The target is the co-chaperone DjlA N-terminal domain-containing protein from Tenacibaculum.

Target sequence: MKSVSFTKDFYRAISNLFYSFSMIDKTMSVQEKKEIVWAVKQEWATNEYGFDSEELIYETMRSLIKEKQNADQAFEKFKVFFIANKELFSKDVKQELLEACHKICNADHGKNKSELILLTKLHKLIKTSNLNN

Starting nanobody binder, numbered sequentially along the chain: EVQLVESGGGLVQPGGSLTLSCAASGFTFRLQIDAWYRQAPGKKRELVAAINNKGRTGYMDSVKGRFTISRDNAKNSVYLQMNSLRAEDTAVYYCARLFANDDIEFSWGQGTLVTVSS

In silico complex, binder last:
Amino acid sequence: MKSVSFTKDFYRAISNLFYSFSMIDKTMSVQEKKEIVWAVKQEWATNEYGFDSEELIYETMRSLIKEKQNADQAFEKFKVFFIANKELFSKDVKQELLEACHKICNADHGKNKSELILLTKLHKLIKTSNLNN
Amino acid sequence: EVQLVESGGGLVQPGGSLTLSCAASGFTFRLQIDAWYRQAPGKKRELVAAINNKGRTGYMDSVKGRFTISRDNAKNSVYLQMNSLRAEDTAVYYCARLFANDDIEFSWGQGTLVTVSS
């Protein structure tokens, strides 16, 4: 049986992903924030690896906001990590990430069109890099 | 499963217009994206435009303002209106449907050739 342990760098990578979607149009809505918090509490919050992953995700996102990190660069940081660490991204992890990002994109009926392009790129990255071959 | 069939490609002069169609059959899902990609000879396939089930659209900068993606839910069809065509728009255009649900792989159509030539 294969056991997967997630590292701090894994949680920093998915924080960069959530940051990229919420900040690509330079503003994070209340609805987008709620979707991120809900996803983290449901799927990504744990203490089983010797640290509080929920707090690490929020700390990472706050740091990215303070740095005024470019959203496309944050997505690229996730992509680099994903390609280098495909073994951490099981079928269930991939599906959970895609569902969270879809909900972030649909959370605000406003004027932000760049999120859909980013979501399409995420789909292509995840599906064409299938590790289970 | 999902079947996708593109049509509407052809030869057009620079500045001209063309409408591509993508007829879809099979599964639909509330968290799906329909997208147009294109591939010019010797280049990798690139995203052009996308639309989701709620009618939200997105465009790559190279086509923004010239291309319009739309959907007809009754016909399960997706369209790409291409205006102000340029030589660099010459490519095989592919329709794709992408799902968040991992049980369904995204599908490609066979492609339709658009040639923009003076």

All structures and outcomes here are computed rather than measured, with each effect judged by comparing predicted interfaces.

Step 1. What happens when the binder takes glycine in place of Asn52, lysine in place of Gly58 and tyrosine in place of Phe99? In CDR2, Asn52 hydrogen-bonds to target Asn106 and rests against Leu116, while Gly58 grazes target Lys113, Leu116 and Ile117. In CDR3, the Phe99 backbone bonds to target His123.

Result: The combination is predicted to be severely damaging, and no reliable pose emerges. Losing the Asn52 amide or crowding position 58 could be responsible, but the effects cannot be separated.

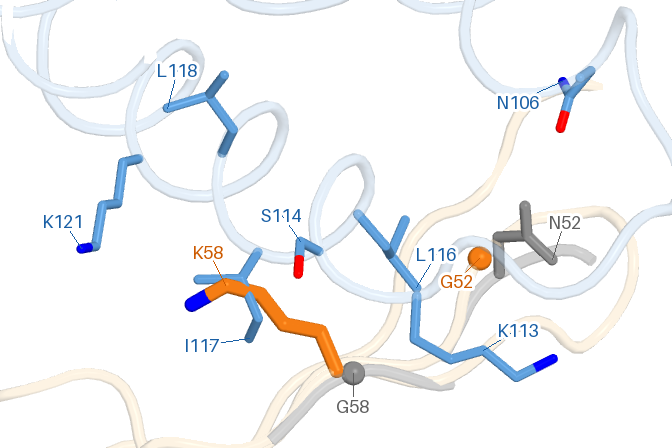
Lysine in place of Gly58 and glycine in place of Asn52, overlaid on the parent pose near target Asn106, Lys113 and Leu116, with old side chains gray, new ones orange and target residues blue. Throughout, dashed lines are the polar contacts of just the one model drawn; the text goes by what most predictions agree on, which may be fewer bonds.

Step 2. How does asparagine in place of Ala35 fare? This CDR1 alanine only brushes target Thr120.

Result: Severe damage is predicted, with no dependable placement of the binder. A larger, polar side chain may fit poorly at this probably sheltered position.

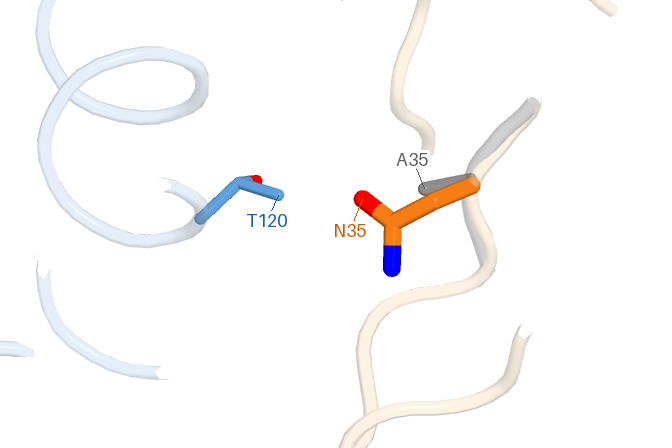
Asparagine in place of Ala35, overlaid on the parent pose beside target Thr120.

Step 3. What about phenylalanine in place of Ile51, a CDR2 residue in faint contact with target Leu116?

Result: This change is predicted to be damaging and leaves the pose uncertain. Position 51 usually faces a nanobody's core, so a ring might distort the support beneath CDR2.

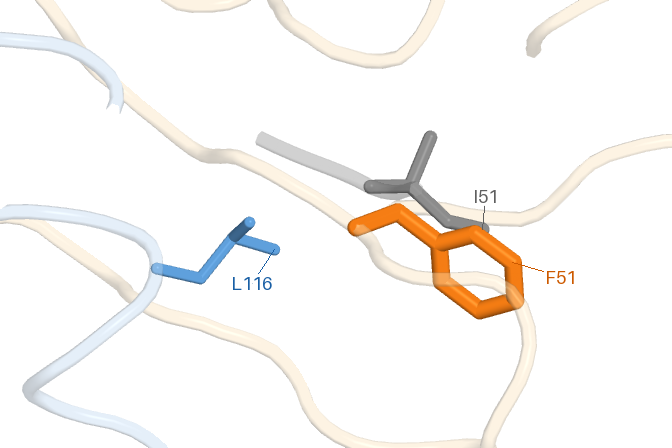
Phenylalanine in place of Ile51, overlaid on the parent pose beside target Leu116.

Step 4. What follows from valine in place of Ile104, proline in place of Glu105 and asparagine in place of Phe106, all in CDR3? Ile104 skims target Lys127, Glu105 has no consistent partner, and Phe106 lies against target Lys124 and Lys127.

Result: Together they are predicted to be highly damaging, and the binder finds no settled position. Removing a ring that covers the lysines' hydrocarbon stems, or bending the backbone with proline, could each contribute. The starting design remains the parent sequence.

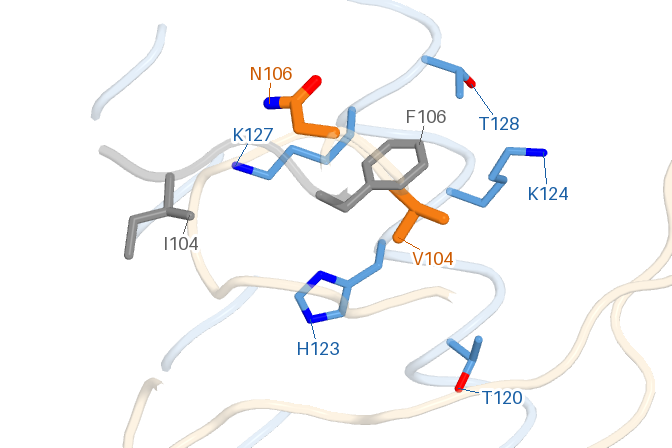
Asparagine in place of Phe106 and valine in place of Ile104, overlaid on the parent pose near target His123, Lys124 and Lys127.

Step 5. How does the binder respond to phenylalanine in place of Tyr59, proline in place of Phe99 and glutamine in place of Asn101? Tyr59 in CDR2 lightly touches target Ile117. In CDR3, Phe99 has its backbone bond to target His123, and Asn101 grazes target Gln95 and Lys127.

Result: The set is predicted to be advantageous, and all three changes enter the parent sequence. Phe59 and Pro99 keep the earlier contacts, while the backbones of Gln101 and Ile104 gain hydrogen bonds to target Lys127. Proline may steady CDR3 in a suitable shape, although no single change can take the credit.

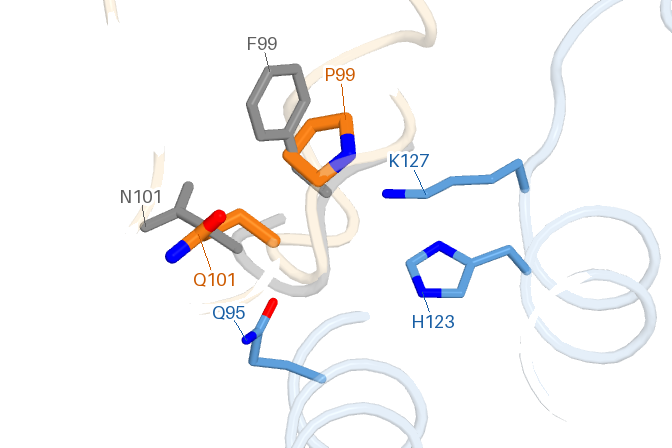
Glutamine in place of Asn101 and proline in place of Phe99, with target Gln95, His123 and Lys127.

Step 6. What is the effect of alanine in place of Lys54, which leans on target Asn106 from CDR2?

Result: Alanine is predicted to be advantageous and is carried forward. It still meets Asn106, and binder Arg56 now settles against target Leu116. A methyl group may supply the useful contact without the flexibility and charge of lysine.

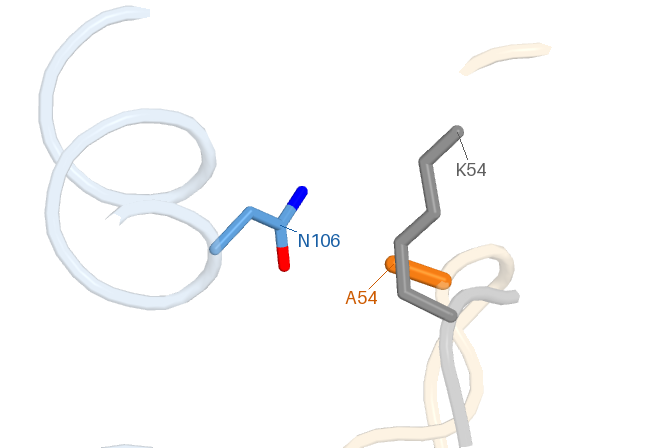
Alanine in place of Lys54, beside target Asn106.

Step 7. What does tryptophan in place of Ile33 do? In the parent sequence, this CDR1 residue nestles among target Leu116, Leu119, Thr120 and His123.

Result: It is predicted to be severely damaging. The binder adopts a different pose, with Trp33 against target Asp9 and Phe81. The bulky indole probably cannot fit the helical surface that accommodates isoleucine.

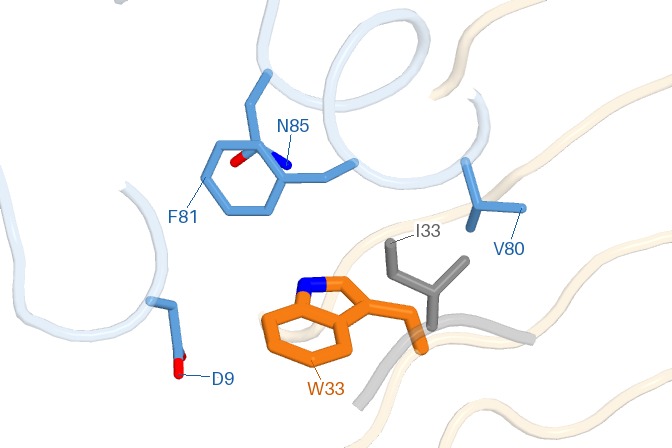
Tryptophan in place of Ile33, with the parent binder overlaid on the new pose near target Asp9 and Phe81.

Step 8. How does tyrosine in place of Ile104 compare? This CDR3 isoleucine bonds through its backbone to target Lys127.

Result: Tyrosine is predicted to be tolerated, with essentially no difference, and the parent sequence keeps isoleucine. The bond persists, plausibly because a main-chain contact depends little on the side chain.

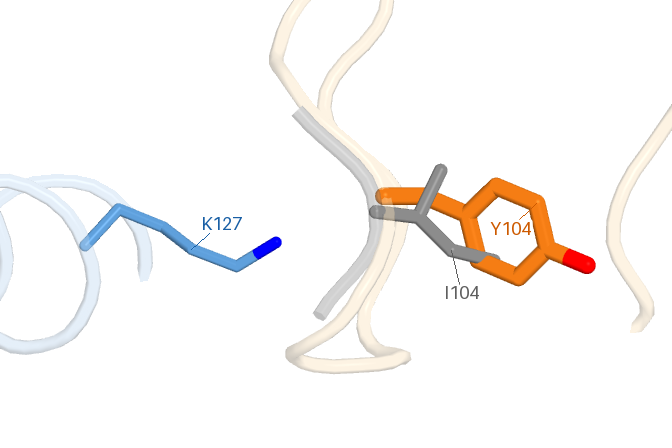
Tyrosine in place of Ile104, beside target Lys127.

Step 9. What comes of tyrosine in place of Thr57, serine in place of Gly58 and threonine in place of Leu98? Both CDR2 residues graze target Lys113 and Leu116, with Gly58 also near Ile117. The backbone of binder Leu98, in CDR3, bonds to target His123.

Result: The predicted effect is strongly damaging. The pose shifts so that Ser58 meets target Ile83 and Lys86, with a backbone bond to the former. Tyr57 brushes target Ile83 and Ala84, and Thr98 skims target Val80. Binder Leu31 loses target Glu99, and Ile33 loses target Thr120 and His123. Added bulk in CDR2 or poorer support for CDR3 could explain the displacement.

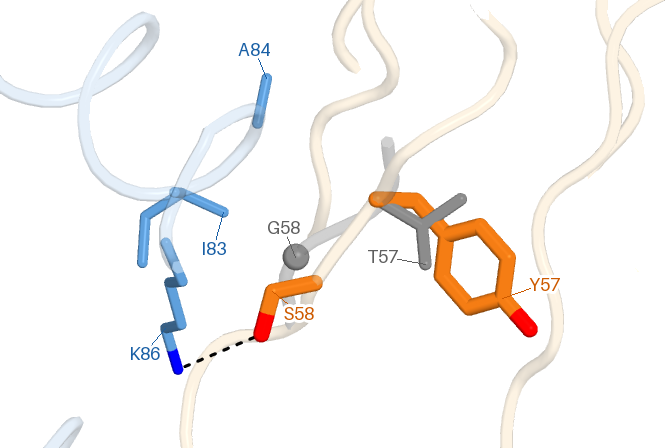
Serine in place of Gly58 and tyrosine in place of Thr57, with the parent binder overlaid on the new pose near target Ile83, Ala84 and Lys86.

Step 10. What if CDR3 carries leucine in place of Pro99? In the current parent sequence, the proline has only marginal contact with target His123.

Result: Leucine is predicted to be damaging, though its own contact is equally faint. Binder Ile33 trades target Thr120 for His102, Ala50 replaces Arg56 against target Leu116, and Asp102 loses a backbone bond to target Lys127. Such scattered effects suggest that proline acts through loop shape.

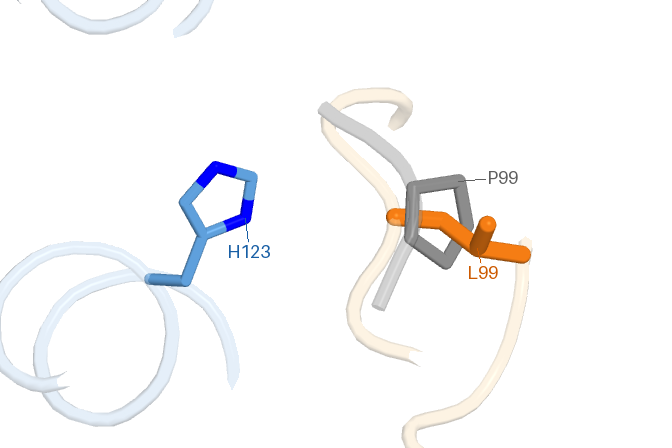
Leucine in place of Pro99, beside target His123.

Step 11. How does CDR2 respond to glycine in place of Ala54, which rests on target Asn106?

Result: A damaging effect is predicted. Gly54 holds no steady contact, and binder Arg56 leaves target Leu116 for a salt bridge with Glu115. New packing by binder Ile33 and Ala50 does not compensate. Alanine probably offers both a small contact surface and a less floppy turn.

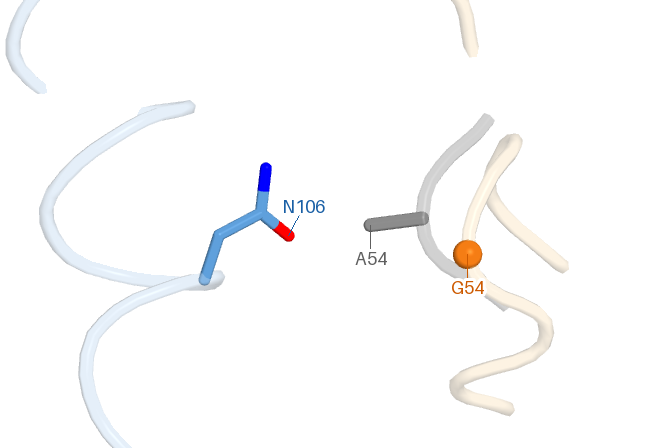
Glycine in place of Ala54, beside target Asn106.

Step 12. What about aspartate in place of Pro99, the CDR3 residue just within reach of target His123?

Result: This is predicted to be damaging. Asp99 scarcely meets His123. Binder Ile33 again swaps target Thr120 for His102, and Ala50 takes over target Leu116 from Arg56, while framework Tyr37 gains target Lys124. Similar shifts with an oily and a charged replacement point to the loss of proline's backbone constraint.

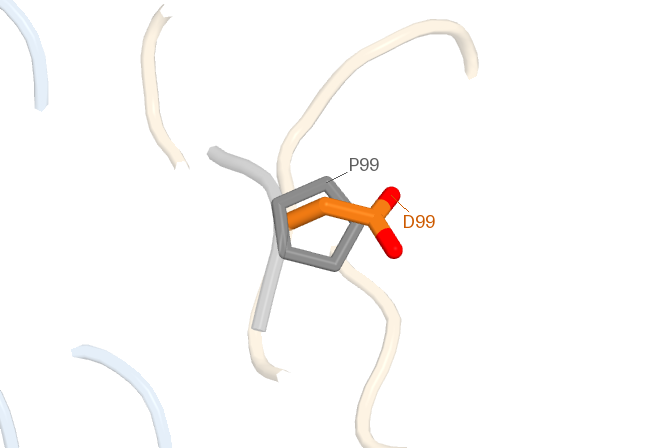
Aspartate in place of Pro99, with no target residue near enough to be drawn.

Step 13. What happens with aspartate in place of Thr57? This CDR2 threonine makes only glancing contact with target Lys113 and Leu116.

Result: The change is predicted to be advantageous and joins the parent sequence. Asp57 lies against target Lys113 and forms a salt bridge with it. Binder Phe59 gains a backbone-to-backbone bond with that lysine, and framework Lys64 bonds to target Ser114. Pairing opposite charges likely draws this edge of the interface together.

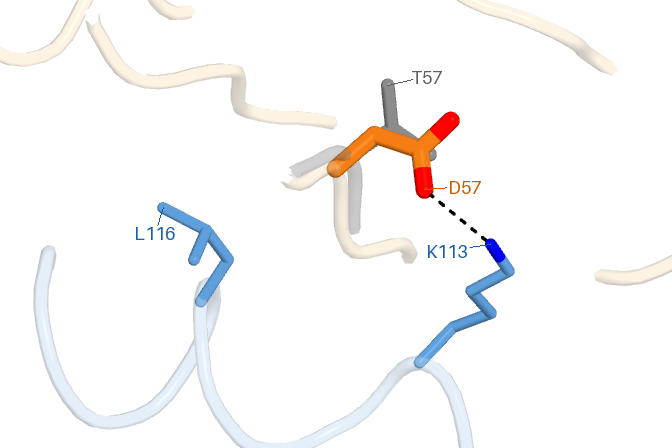
Aspartate in place of Thr57, with target Lys113 and Leu116.

Step 14. How does leucine in place of Asp102 fare? This CDR3 aspartate forms a salt bridge with target Lys94, hydrogen-bonds to target Thr128, and bonds through its backbone to target Lys127.

Result: The prediction is that leucine is damaging. It nestles against target Lys94, Gln95 and Ile126, with backbone bonds to Gln95 and Lys127, but gives up the salt bridge and the Thr128 bonds. Among other shifts, binder Arg30 loses its salt bridge to target Glu99. Hydrophobic contact seems a poor substitute for a carboxylate in this lysine-rich region.

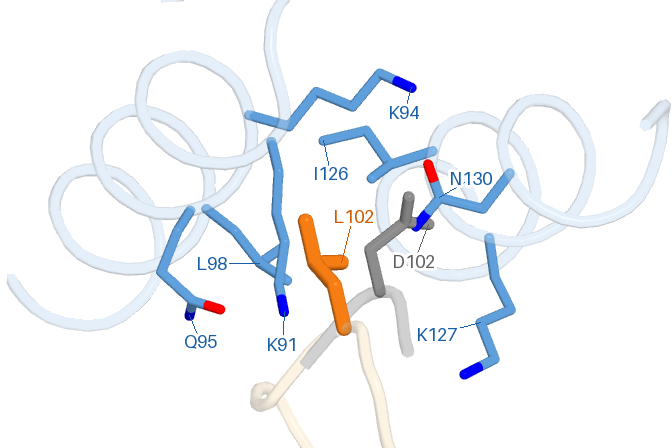
Leucine in place of Asp102, among target Lys94, Gln95, Ile126 and Lys127.

Step 15. What does isoleucine in place of Gln101 do? This CDR3 glutamine uses its backbone to bond to target Lys127.

Result: Isoleucine is predicted to be damaging. The bond survives, but binder Ala100 loses contact with target Leu98, and Arg56 loses its bond to target His109. The residue's own contacts do not explain the outcome, although branching near the backbone might strain the loop.

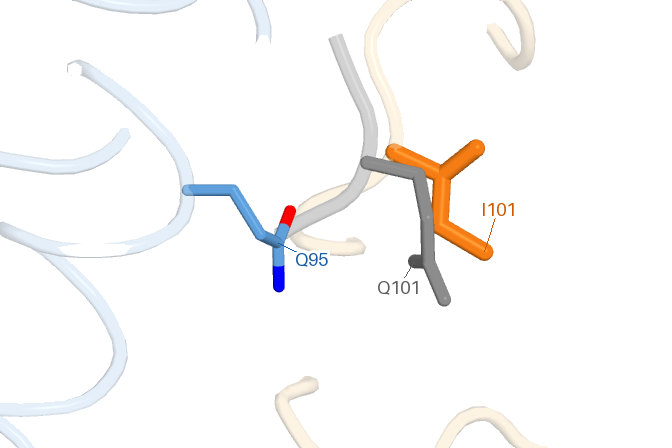
Isoleucine in place of Gln101, beside target Gln95.

Step 16. What follows from tyrosine in place of Leu98 in the binder's CDR3, where the leucine backbone bonds to target His123?

Result: Here the predicted effect is damaging. Tyr98 presses against target Thr120 and His123 without that bond, and binder Asp57 and Phe59 lose their salt bridge and backbone bond to target Lys113. The ring may tilt the binder enough to loosen CDR2.

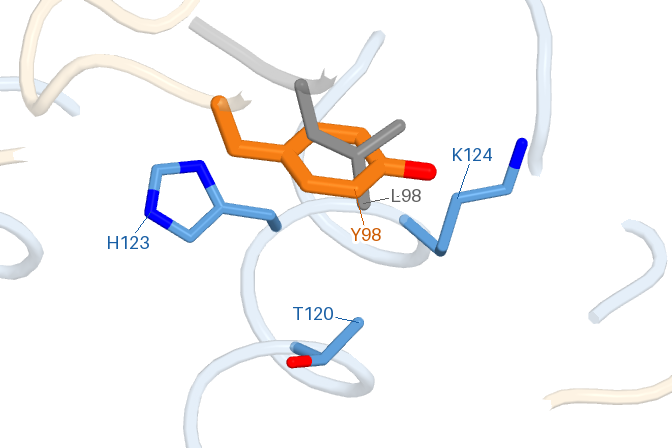
Tyrosine in place of binder Leu98, with target Thr120, His123 and Lys124.

Step 17. And what of phenylalanine in place of Leu98, the same binder residue with its backbone bond to target His123?

Result: Phenylalanine is predicted to be severely damaging. It contacts target Thr120, His123 and Lys124, but the backbone bond disappears. Despite some gains elsewhere, binder Arg30 parts from target Glu99 and Arg56 from target Asn106. Both aromatic rings seem too bulky here, though the contacts do not clearly explain why this one costs more.

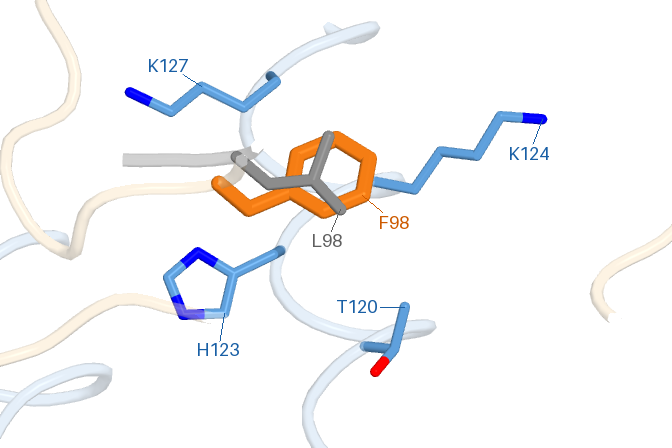
Phenylalanine in place of binder Leu98, with target Thr120, His123, Lys124 and Lys127.

Step 18. How does aspartate in place of Glu105 compare? In the parent sequence, this CDR3 glutamate now hydrogen-bonds to target Ser129.

Result: Although it preserves the charge, the change is predicted to be damaging. Asp105 loses Ser129 and merely brushes target Lys127, while binder Arg56 loses contacts with target Asn106 and His109, and Phe59 its bond to target Lys113. The shorter side chain probably lacks the necessary reach.

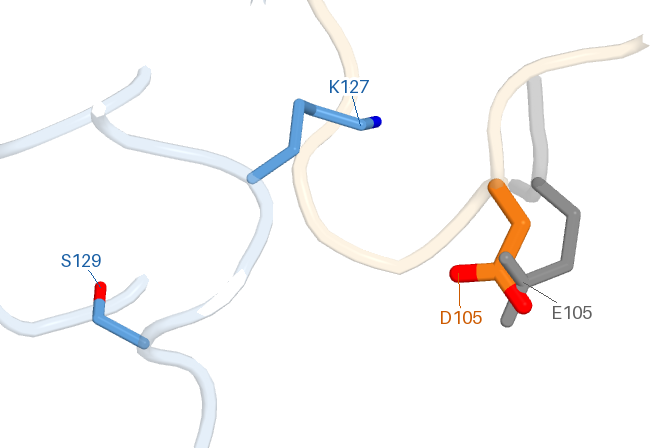
Aspartate in place of Glu105, with target Lys127 and Ser129.

The best design in the series is the parent sequence from step 13, which differs from the start by Ala54, Asp57, Phe59, Pro99 and Gln101. Together these changes are predicted to be strongly advantageous, and the interface is modelled with moderate confidence.

Final sequence: EVQLVESGGGLVQPGGSLTLSCAASGFTFRLQIDAWYRQAPGKKRELVAAINNAGRDGFMDSVKGRFTISRDNAKNSVYLQMNSLRAEDTAVYYCARLPAQDDIEFSWGQGTLVTVSS

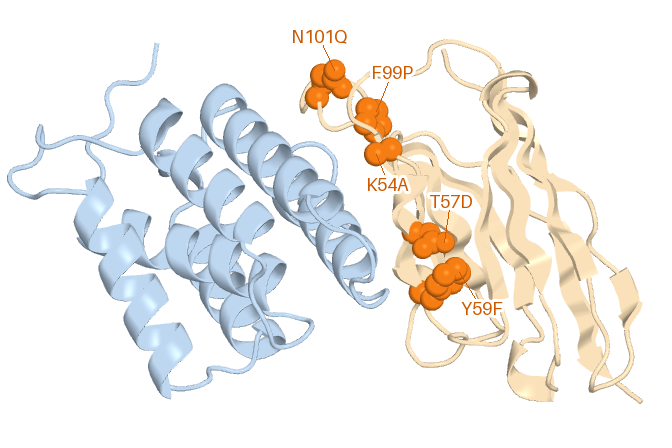
The whole final complex, with the target pale blue, the binder pale orange and the side chains that differ from the start as orange spheres.

The predictions favor a binder that covers the target's helical surface from Leu116 to Lys124 with well-fitted hydrophobic side chains. Binder Ile33 sits at the center, supported by framework Tyr37, Leu47 and Met60 and by Phe106 in CDR3. Binder positions 33 and 98 do best with medium-sized aliphatic residues.

Around that patch, the models favor polar groups and complementary charges. Binder Asp57, Asp102 and Asp103 pair with target Lys113, Lys94 and Lys91 respectively, and Glu105 reaches target Ser129. Binder Arg30 pairs with target Glu99, while Asn52 and Arg56 bond to target Asn106. Of these, only positions 57, 102 and 105 are tested individually. Loop shape also appears to matter: alanine suits position 54, and Pro99 probably helps present the CDR3 backbone to target His123 and Lys127, while position 104 accepts either isoleucine or tyrosine.

The predictions argue against aromatic bulk at binder positions 33, 51 and 98, asparagine at 35, glycine at 54, leucine or aspartate at 99, isoleucine at 101, leucine at 102 and a shorter acid at 105. Asn52, Gly58 and Phe106 also look worth keeping, although the evidence for them comes only from combined changes.